The target is an SsgA family sporulation/cell division regulator from Kitasatospora: MSDDQPGASGHPAASPGPLSLDIHQLVGFCGQRRSLRAEFRFDPAAALVVTVTFVAPEGRIPWVMGRDLLDQGLSVLGGLGDVQIWPVGPEGARTARLQLNHRDGMALFELPLPPLVRWLAATYRRVPAGAELRDVDWDAWAAALRESPEVRSD

The starting antibody Fv, numbered sequentially along each chain: VH: QVQLVQSGAEVKKPGASVKVSCKASGYTFTDSHMHWVRQAPGQGLEWIGYIDPEDGDTYYNQKFKNRVTMTRDTSTSTAYMELSRLRSEDTAVYYCARLAVILLGPIIRFDIWGQGTTLTVSS VL: DIQMTQSPSSLSASVGDRVTITCKASQSIIYLGTDNLNWYQQKPGKAPKLLIYAASRLQSGVPSRFSGSGSGTDFTLTISPVQAEDFATYYCQQLYEIPATFGAGTKLELK

Backbone model:
Amino acid sequence: MSDDQPGASGHPAASPGPLSLDIHQLVGFCGQRRSLRAEFRFDPAAALVVTVTFVAPEGRIPWVMGRDLLDQGLSVLGGLGDVQIWPVGPEGARTARLQLNHRDGMALFELPLPPLVRWLAATYRRVPAGAELRDVDWDAWAAALRESPEVRSD
Amino acid sequence: QVQLVQSGAEVKKPGASVKVSCKASGYTFTDSHMHWVRQAPGQGLEWIGYIDPEDGDTYYNQKFKNRVTMTRDTSTSTAYMELSRLRSEDTAVYYCARLAVILLGPIIRFDIWGQGTTLTVSS
Amino acid sequence: DIQMTQSPSSLSASVGDRVTITCKASQSIIYLGTDNLNWYQQKPGKAPKLLIYAASRLQSGVPSRFSGSGSGTDFTLTISPVQAEDFATYYCQQLYEIPATFGAGTKLELK
Repeated sequence: MSDDQPGASGHPAASPGPLSLDIHQLVGFCGQRRSLRAEFRFDPAAALVVTVTFVAPEGRIPWVMGRDLLDQGLSVLGGLGDVQIWPVGPEGARTARLQLNHRDGMALFELPLPPLVRWLAATYRRVPAGAELRDVDWDAWAAALRESPEVRSD
Repeated sequence: QVQLVQSGAEVKKPGASVKVSCKASGYTFTDSHMHWVRQAPGQGLEWIGYIDPEDGDTYYNQKFKNRVTMTRDTSTSTAYMELSRLRSEDTAVYYCARLAVILLGPIIRFDIWGQGTTLTVSS
Repeated sequence: DIQMTQSPSSLSASVGDRVTITCKASQSIIYLGTDNLNWYQQKPGKAPKLLIYAASRLQSGVPSRFSGSGSGTDFTLTISPVQAEDFATYYCQQLYEIPATFGAGTKLELK
């Protein structure tokens, strides 16, 4: 629960810090792959999503994906369109495949499941499933939706 | 600047072995696979195999029937290719080449090549 | 193994000409929406130099008179206009599957 009200036995569970994973990009050549790092971040104020930053020699690329999509992908195919994730192997899978689709191409990654499972569980302890929108200021959010970027005033 | 610098020319007899080195500079050696390609005199290019310098994992063209071994030394940023039981048809220029990868795509190509190492196998 | 068939094996041209070189793969070489076809230039006694990757993308530092086109199995390298420094041998290459394979080469000669 991301509620800042006193009411439970104290403060909400601490938000987990960033997760850094060593992952592989599948580049073709029947199993050829290269190593890179993925950094996962969770902000309780935006609890519907996780930001995953892919860190490679050519740069850092952030990608926002649904938290529930990522969680679903730990056991079955999760996602549709731009982000898809699924476990690899018949039972007790220790890896998952993650596919990103972008107008300039697509990328396929393989990543370890156990640390991701633990990290996602910590995000759900901080903001439970179904509680992601409880503390959103709907009046401020609705006002922000009515506003759009305008001509620069400076 | 990014460079691959190979060891010098070799003359060997049939049945011997050769070990060619390829020293990388100007980039992080363990970030890219290293491939080896050869070219017999007057002929085209033939792929030999690759090594991933991060973990030492290798894959070899089956044509070489366990005659090739690729290794690396990450402390010197150097890849090695050893070819054993040499034959006259192994006479060629041997190149190392870096596999470059772009994240989306993925786009892969040999963007940087060593200068080549000439091997002559003659009795 | 994927066979890469280049044609012609050689051609003669003058400075200022437009030339085309073709390359045909024995099967489609598209992986994740990208054509895994590269073009290299090689001058005598030198290592190959990358010109074009992903069928049509120009490598940094390569003049825009070089261009690549095609998709799937049929690919073309175009040089227009040909310059004096372009007389060399050209190779196509697939990196779709192991083993990596090259075309037999096309030698571009001064007429």

All structures and outcomes here are computer predictions, based on how a model rates the interface, and none is measured.

Design 1 makes the mutations VH G105H/VL E97R. VH Gly105 shares a backbone hydrogen bond with target Met106, and VL Glu97 only grazes target Phe29. The modelled interface improves greatly over the start, making this the running best. VH His105 trades the Met106 bond for a backbone bond to target Gln25 and rests against target His102 and Asp104, while VL Arg97 lies on Phe29. The added side-chain contact may help, but neither mutation can be credited alone.

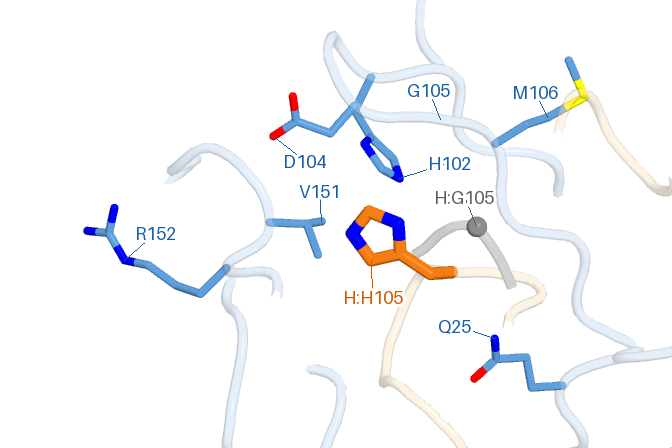
VH G105H near target Gln25, His102, Asp104 and Met106, with the old side chain gray, the new one orange and target residues blue. Only one of the repeated predictions is pictured each time, with dashes for its possible hydrogen bonds; only those that persist from model to model count as bonds in the text.

Design 2 introduces VL Y31V/L32W. VL Tyr31 lies along target Leu26 to Phe29, hydrogen bonding to the Gly28 backbone, and VL Leu32 meets target Met106 and Leu108. The pair is predicted to impair binding severely. No reliable pose emerges, but valine plausibly lacks the reach of tyrosine, and tryptophan may be too bulky.

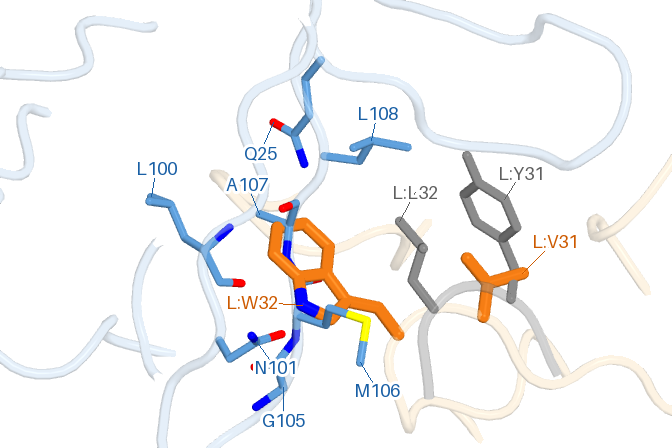
VL Y31V/L32W overlaid on the earlier pose, near target Met106, Ala107 and Leu108.

Design 3 carries VH V101K/L103P, both in CDR-H3. VH Val101 touches target Arg34, while VH Leu103 nestles among target Phe54, Ala56, Glu58 and Ile61, with a backbone bond to Glu58. This design badly underperforms in silico and cannot be placed with confidence. Lysine may repel Arg34, and proline could distort the loop while removing hydrophobic contact.

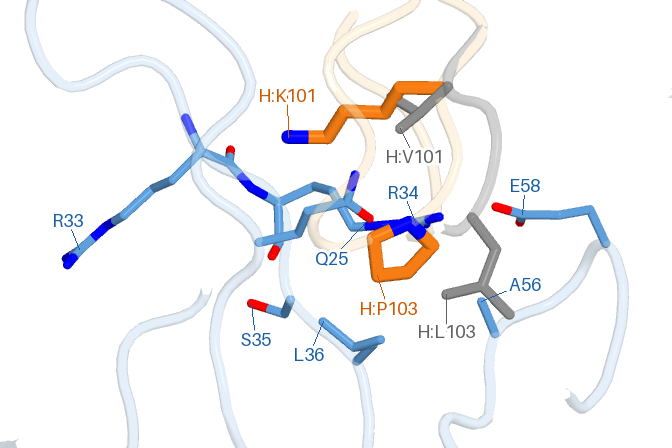
VH V101K/L103P overlaid on the earlier pose, near target Arg34, Ala56 and Glu58.

Design 4 is VH S32Y/VL R97E. VH Ser32 has no steady partner on the target, and VL Arg97 lies on target Phe29. The combination is expected to enhance affinity and becomes the running best. VH Tyr32 reaches target Pro57, whereas the restored VL Glu97 hardly meets the target. Aromatic rings stack well on proline, so the tyrosine is the likelier contributor, though it is not tested alone.

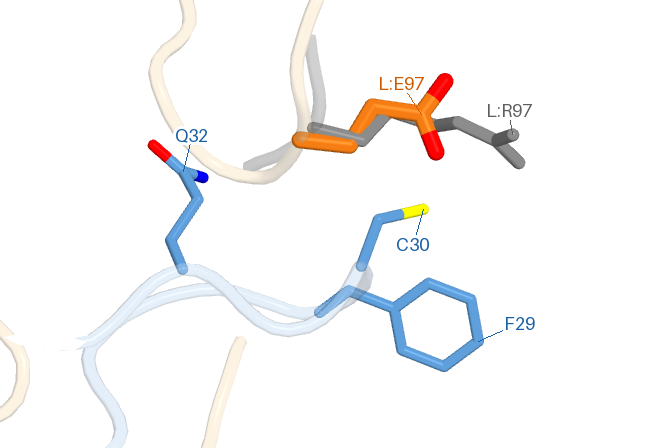
VL R97E beside target Phe29, Cys30 and Gln32.

Design 5 tests VH I102H/L104Y. VH Ile102 skims target Gln25, Arg34 and Glu58. VH Leu104 sits against target Phe54, Ile61, Trp63, Ala107 and Phe109. The modelled interface deteriorates sharply. VH His102 contacts Glu58, and VH Tyr104 hydrogen bonds to target Trp63 and the Met106 backbone, but leaves Phe54, Ala107 and Phe109. New polar bonds apparently cannot make up for a poorer fit in this hydrophobic patch.

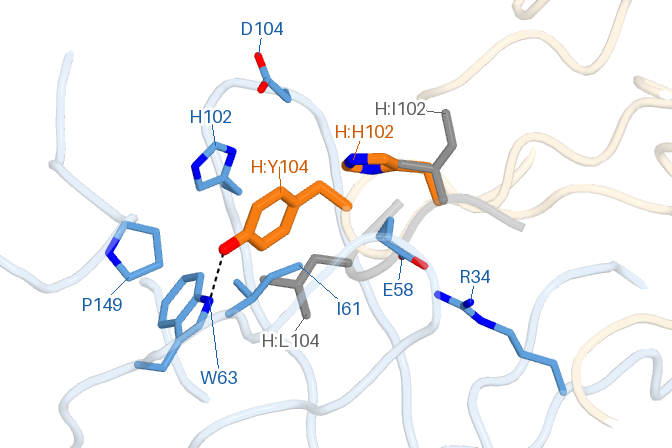
VH I102H/L104Y among target Glu58, Ile61, Trp63 and His102.

Design 6 brings in VL R57P/I98Q. VL Arg57 brushes target Asp104, and VL Ile98 leans on target Gln32. Predicted binding is essentially unchanged, so the running best stays. VL Pro57 has no steady contact and VL Gln98 only grazes Gln32, suggesting that the original contacts contribute little.

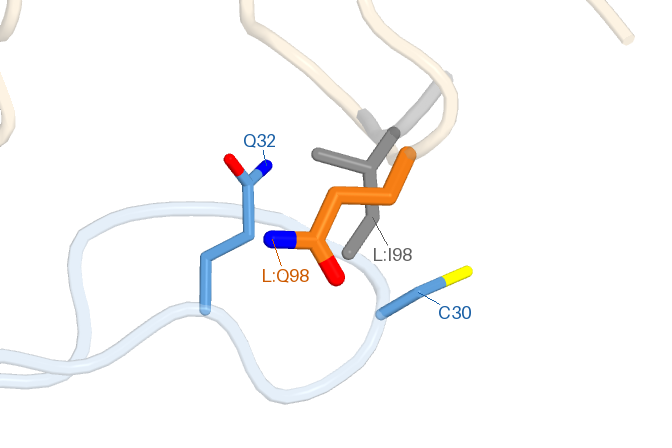
VL I98Q beside target Cys30 and Gln32.

Design 7 applies VH V101I/I102A. VH Val101 rests on target Arg34, and VH Ile102 lightly touches target Gln25, Arg34 and Glu58. These mutations are expected to reduce affinity greatly. VH Ile101 adds contact with target Val27 and VH Ala102 keeps the light touches, but VL Leu95 and Tyr96 lose their backbone bonds to target Gln32. A reshaped CDR-H3 may shift how the whole Fv sits.

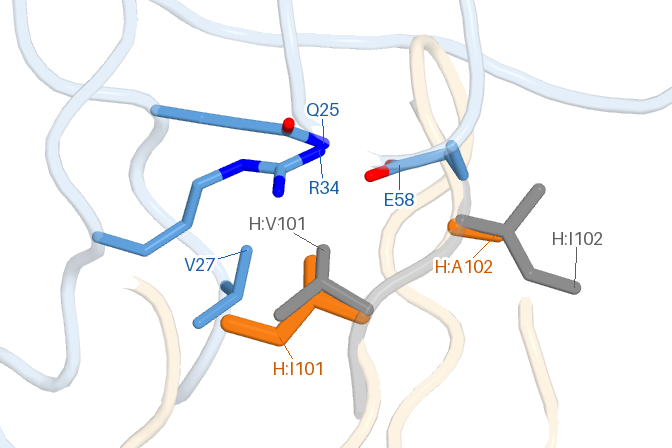
VH V101I/I102A near target Gln25, Val27, Arg34 and Glu58.

Design 8 combines VH L103I/VL L32D. VH Leu103 occupies the patch around target Phe54 and Ile61, and VL Leu32 covers target Met106. In silico it underperforms by a wide margin, yielding no dependable pose. Aspartate is probably a poor partner for a nonpolar methionine, and isoleucine, which branches next to the backbone, may not fit where leucine does.

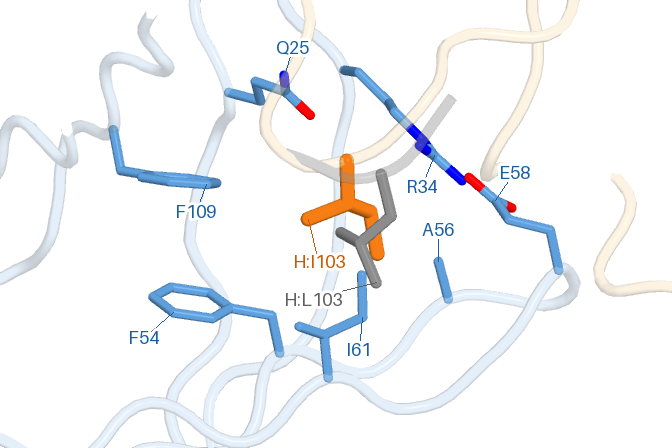
VH L103I among target Phe54, Ala56, Glu58, Ile61 and Phe109.

Design 9 has VH H105M/I108V. VH His105 contacts target His102 and Asp104 and makes a backbone bond to Gln25, while VH Ile108 touches target Val27. The modelled interface is about as good as before, and the mutations are not kept. Both replacements preserve those contacts, so these positions seem to allow some variation.

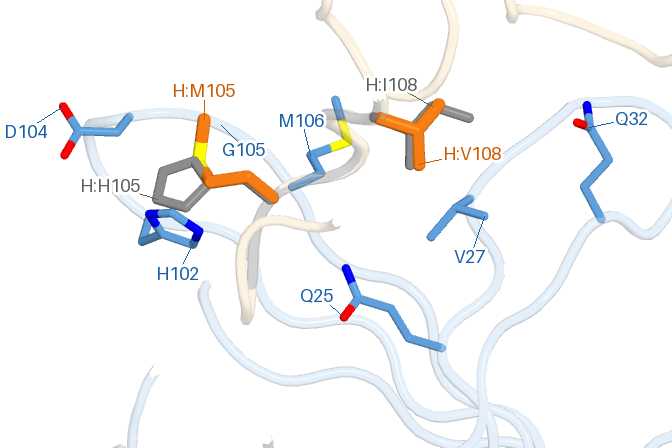
VH H105M/I108V near target Gln25, Val27, His102 and Asp104.

Design 10 makes VH H105G/VL L95H. VH His105 has the contacts just described, and VL Leu95 forms a backbone bond to target Gln32. The change is predicted to improve binding and gives a new running best. VH Gly105 regains its backbone bond with target Met106, and VH Leu103 recovers target Gln25 and Phe109 while giving up packing against Ala56 and Glu58. VL His95 merely brushes Gln32. Both mutations of design 1 are now undone, and the contacts do not explain why each direction wins. The accompanying mutations may matter.

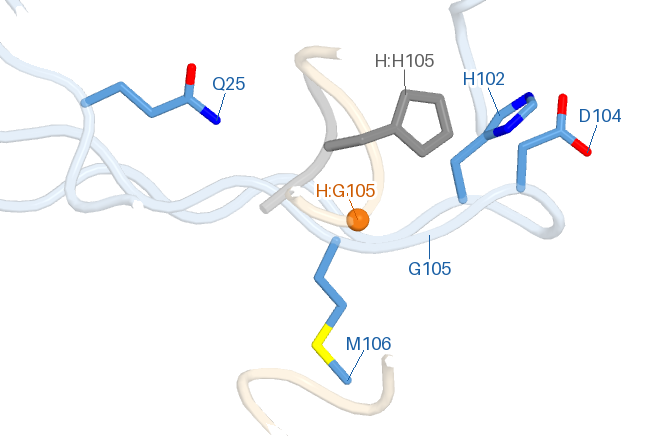
VH H105G near target Gln25, His102, Asp104 and Met106.

Design 11 tries VH D52L/VL Y31E. VH Asp52 scarcely reaches target Ser35, whereas VL Tyr31 spans target Leu26 to Phe29 and hydrogen bonds to the Leu26 backbone. Affinity is expected to fall steeply, and the model settles on no trustworthy pose. Replacing a well-packed ring with a charge is the likelier cause, although the VH mutation may contribute.

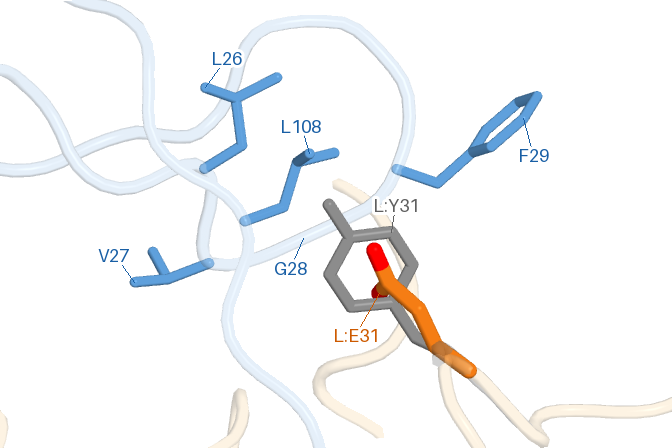
VL Y31E overlaid on the earlier pose, beside target Leu26 to Phe29.

Design 12 introduces VH Y32M/G105N. VH Tyr32 lies on target Pro57, and VH Gly105 pairs with the backbone of target Met106. It underperforms the running best in silico. VH Met32 loses Pro57, and VH Asn105 bonds through its backbone to target Gln25 instead of Met106. Histidine and methionine are tolerated in that same arrangement, so loss of the tyrosine ring is the more plausible explanation.

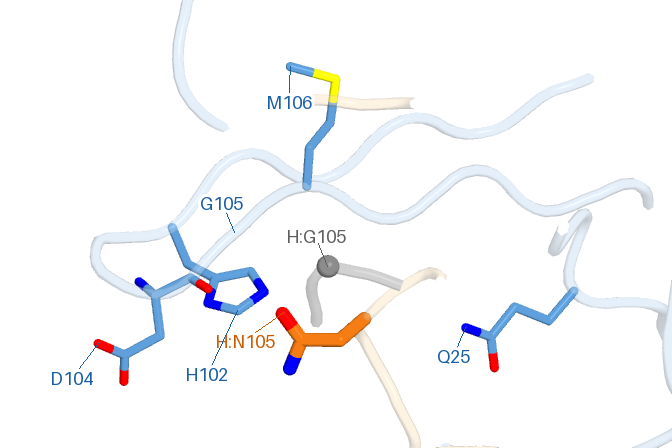
VH G105N near target Gln25, His102 and Met106.

Design 13 is VH V101T/VL R57K. VH Val101 sits against target Arg34, and VL Arg57 skims target Asp104. The modelled interface deteriorates greatly. VH Thr101 keeps the Arg34 contact and even adds a hydrogen bond, while VL Lys57 and VH Leu104 no longer engage Asp104. These changes hardly explain so large a drop, though the earlier tolerance of VL Pro57 casts suspicion on the polar threonine.

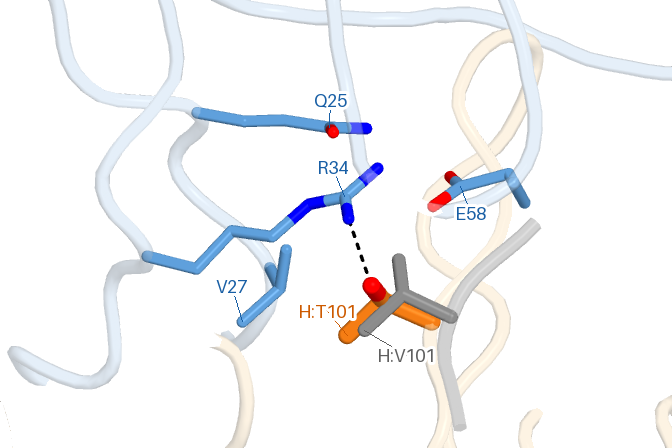
VH V101T near target Gln25, Val27, Arg34 and Glu58.

Design 14 carries VH D31W/P106L. VH Asp31 touches target Pro57, and VH Pro106 touches target Val27. Binding is predicted to be severely impaired, and the pose is too uncertain to interpret. Proline may be needed to hold the CDR-H3 turn, or tryptophan may crowd the Pro57 loop.

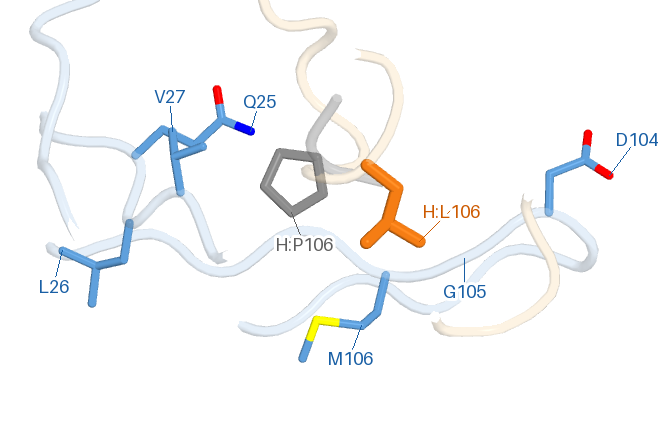
VH P106L near target Gln25, Val27 and Met106.

Design 15 tests VL L32K/H95T. VL Leu32 rests on target Met106, and VL His95 grazes target Gln32. This variant heavily underperforms in silico, with no credible placement on the target. As with tryptophan and aspartate, lysine may be a poor substitute for a medium-sized hydrophobic side chain beside Met106.

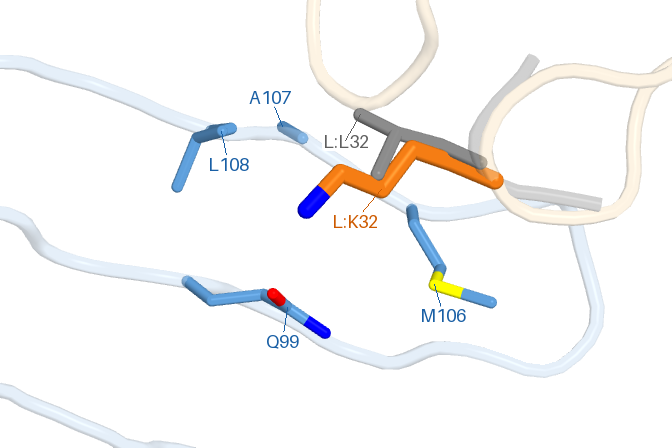
VL L32K overlaid on the earlier pose, near target Met106, Ala107 and Leu108.

Design 16 pairs VH D31R/VL Y31F. VH Asp31 meets target Pro57, and VL Tyr31 covers target Leu26 to Phe29 while bonding to the Leu26 backbone. The mutations are expected to reduce affinity sharply. Both new residues retain the packing, but phenylalanine has no hydroxyl and the hydrogen bond disappears. VH Leu103 also loses target Phe54. The hydroxyl probably matters, although the charge reversal at VH 31 cannot be ruled out.

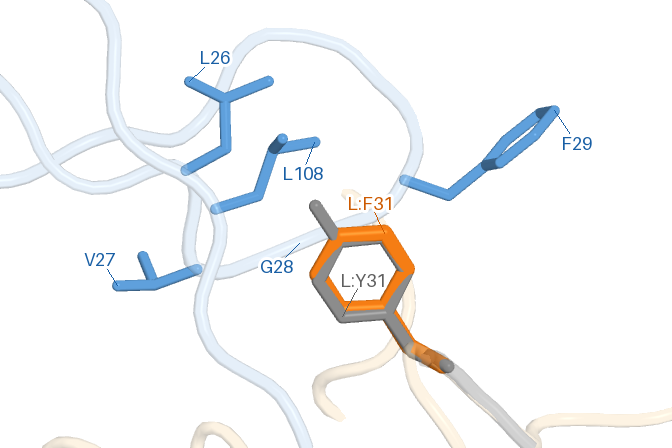
VL Y31F beside target Leu26 to Phe29 and Leu108.

The overall best is design 10, which far outperforms the start in silico and differs from it only by VH S32Y/VL L95H: VH: QVQLVQSGAEVKKPGASVKVSCKASGYTFTDYHMHWVRQAPGQGLEWIGYIDPEDGDTYYNQKFKNRVTMTRDTSTSTAYMELSRLRSEDTAVYYCARLAVILLGPIIRFDIWGQGTTLTVSS VL: DIQMTQSPSSLSASVGDRVTITCKASQSIIYLGTDNLNWYQQKPGKAPKLLIYAASRLQSGVPSRFSGSGSGTDFTLTISPVQAEDFATYYCQQHYEIPATFGAGTKLELK

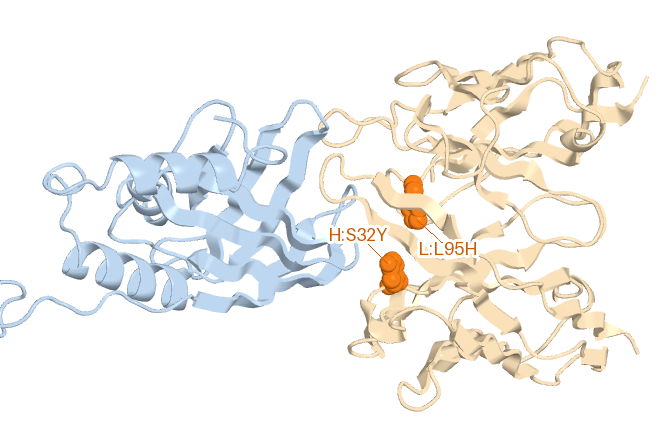
The final complex, with the target pale blue, the binder pale orange and the side chains changed by VH S32Y/VL L95H as orange spheres.

The predictions favor a hydrophobic CDR-H3 tip anchored by backbone hydrogen bonds. VH Leu103 lies against target Phe54, Ile61 and Phe109, and VH Leu104 against target Trp63 and His102. A compact, nonpolar VH Val101 meets target Arg34, and VH Pro106 meets target Val27. They also favor VL Tyr31, with both ring and hydroxyl, along target Leu26 to Phe29, VL Leu32 on target Met106, and an aromatic VH 32 on target Pro57. The best design has VH Gly105 and VL His95, though the histidine's role is unclear. VH 105, VH 108, VL 57 and VL 98 appear more permissive.

Because every mutation comes with a partner, these preferences remain inferences. The predictions argue against charges at VL 31, VL 32 or VH 101, and against trading hydrophobic fit for extra hydrogen bonds. Even conservative swaps at VH 101, VH 103 and VL 31 appear only in designs whose predicted binding is far worse.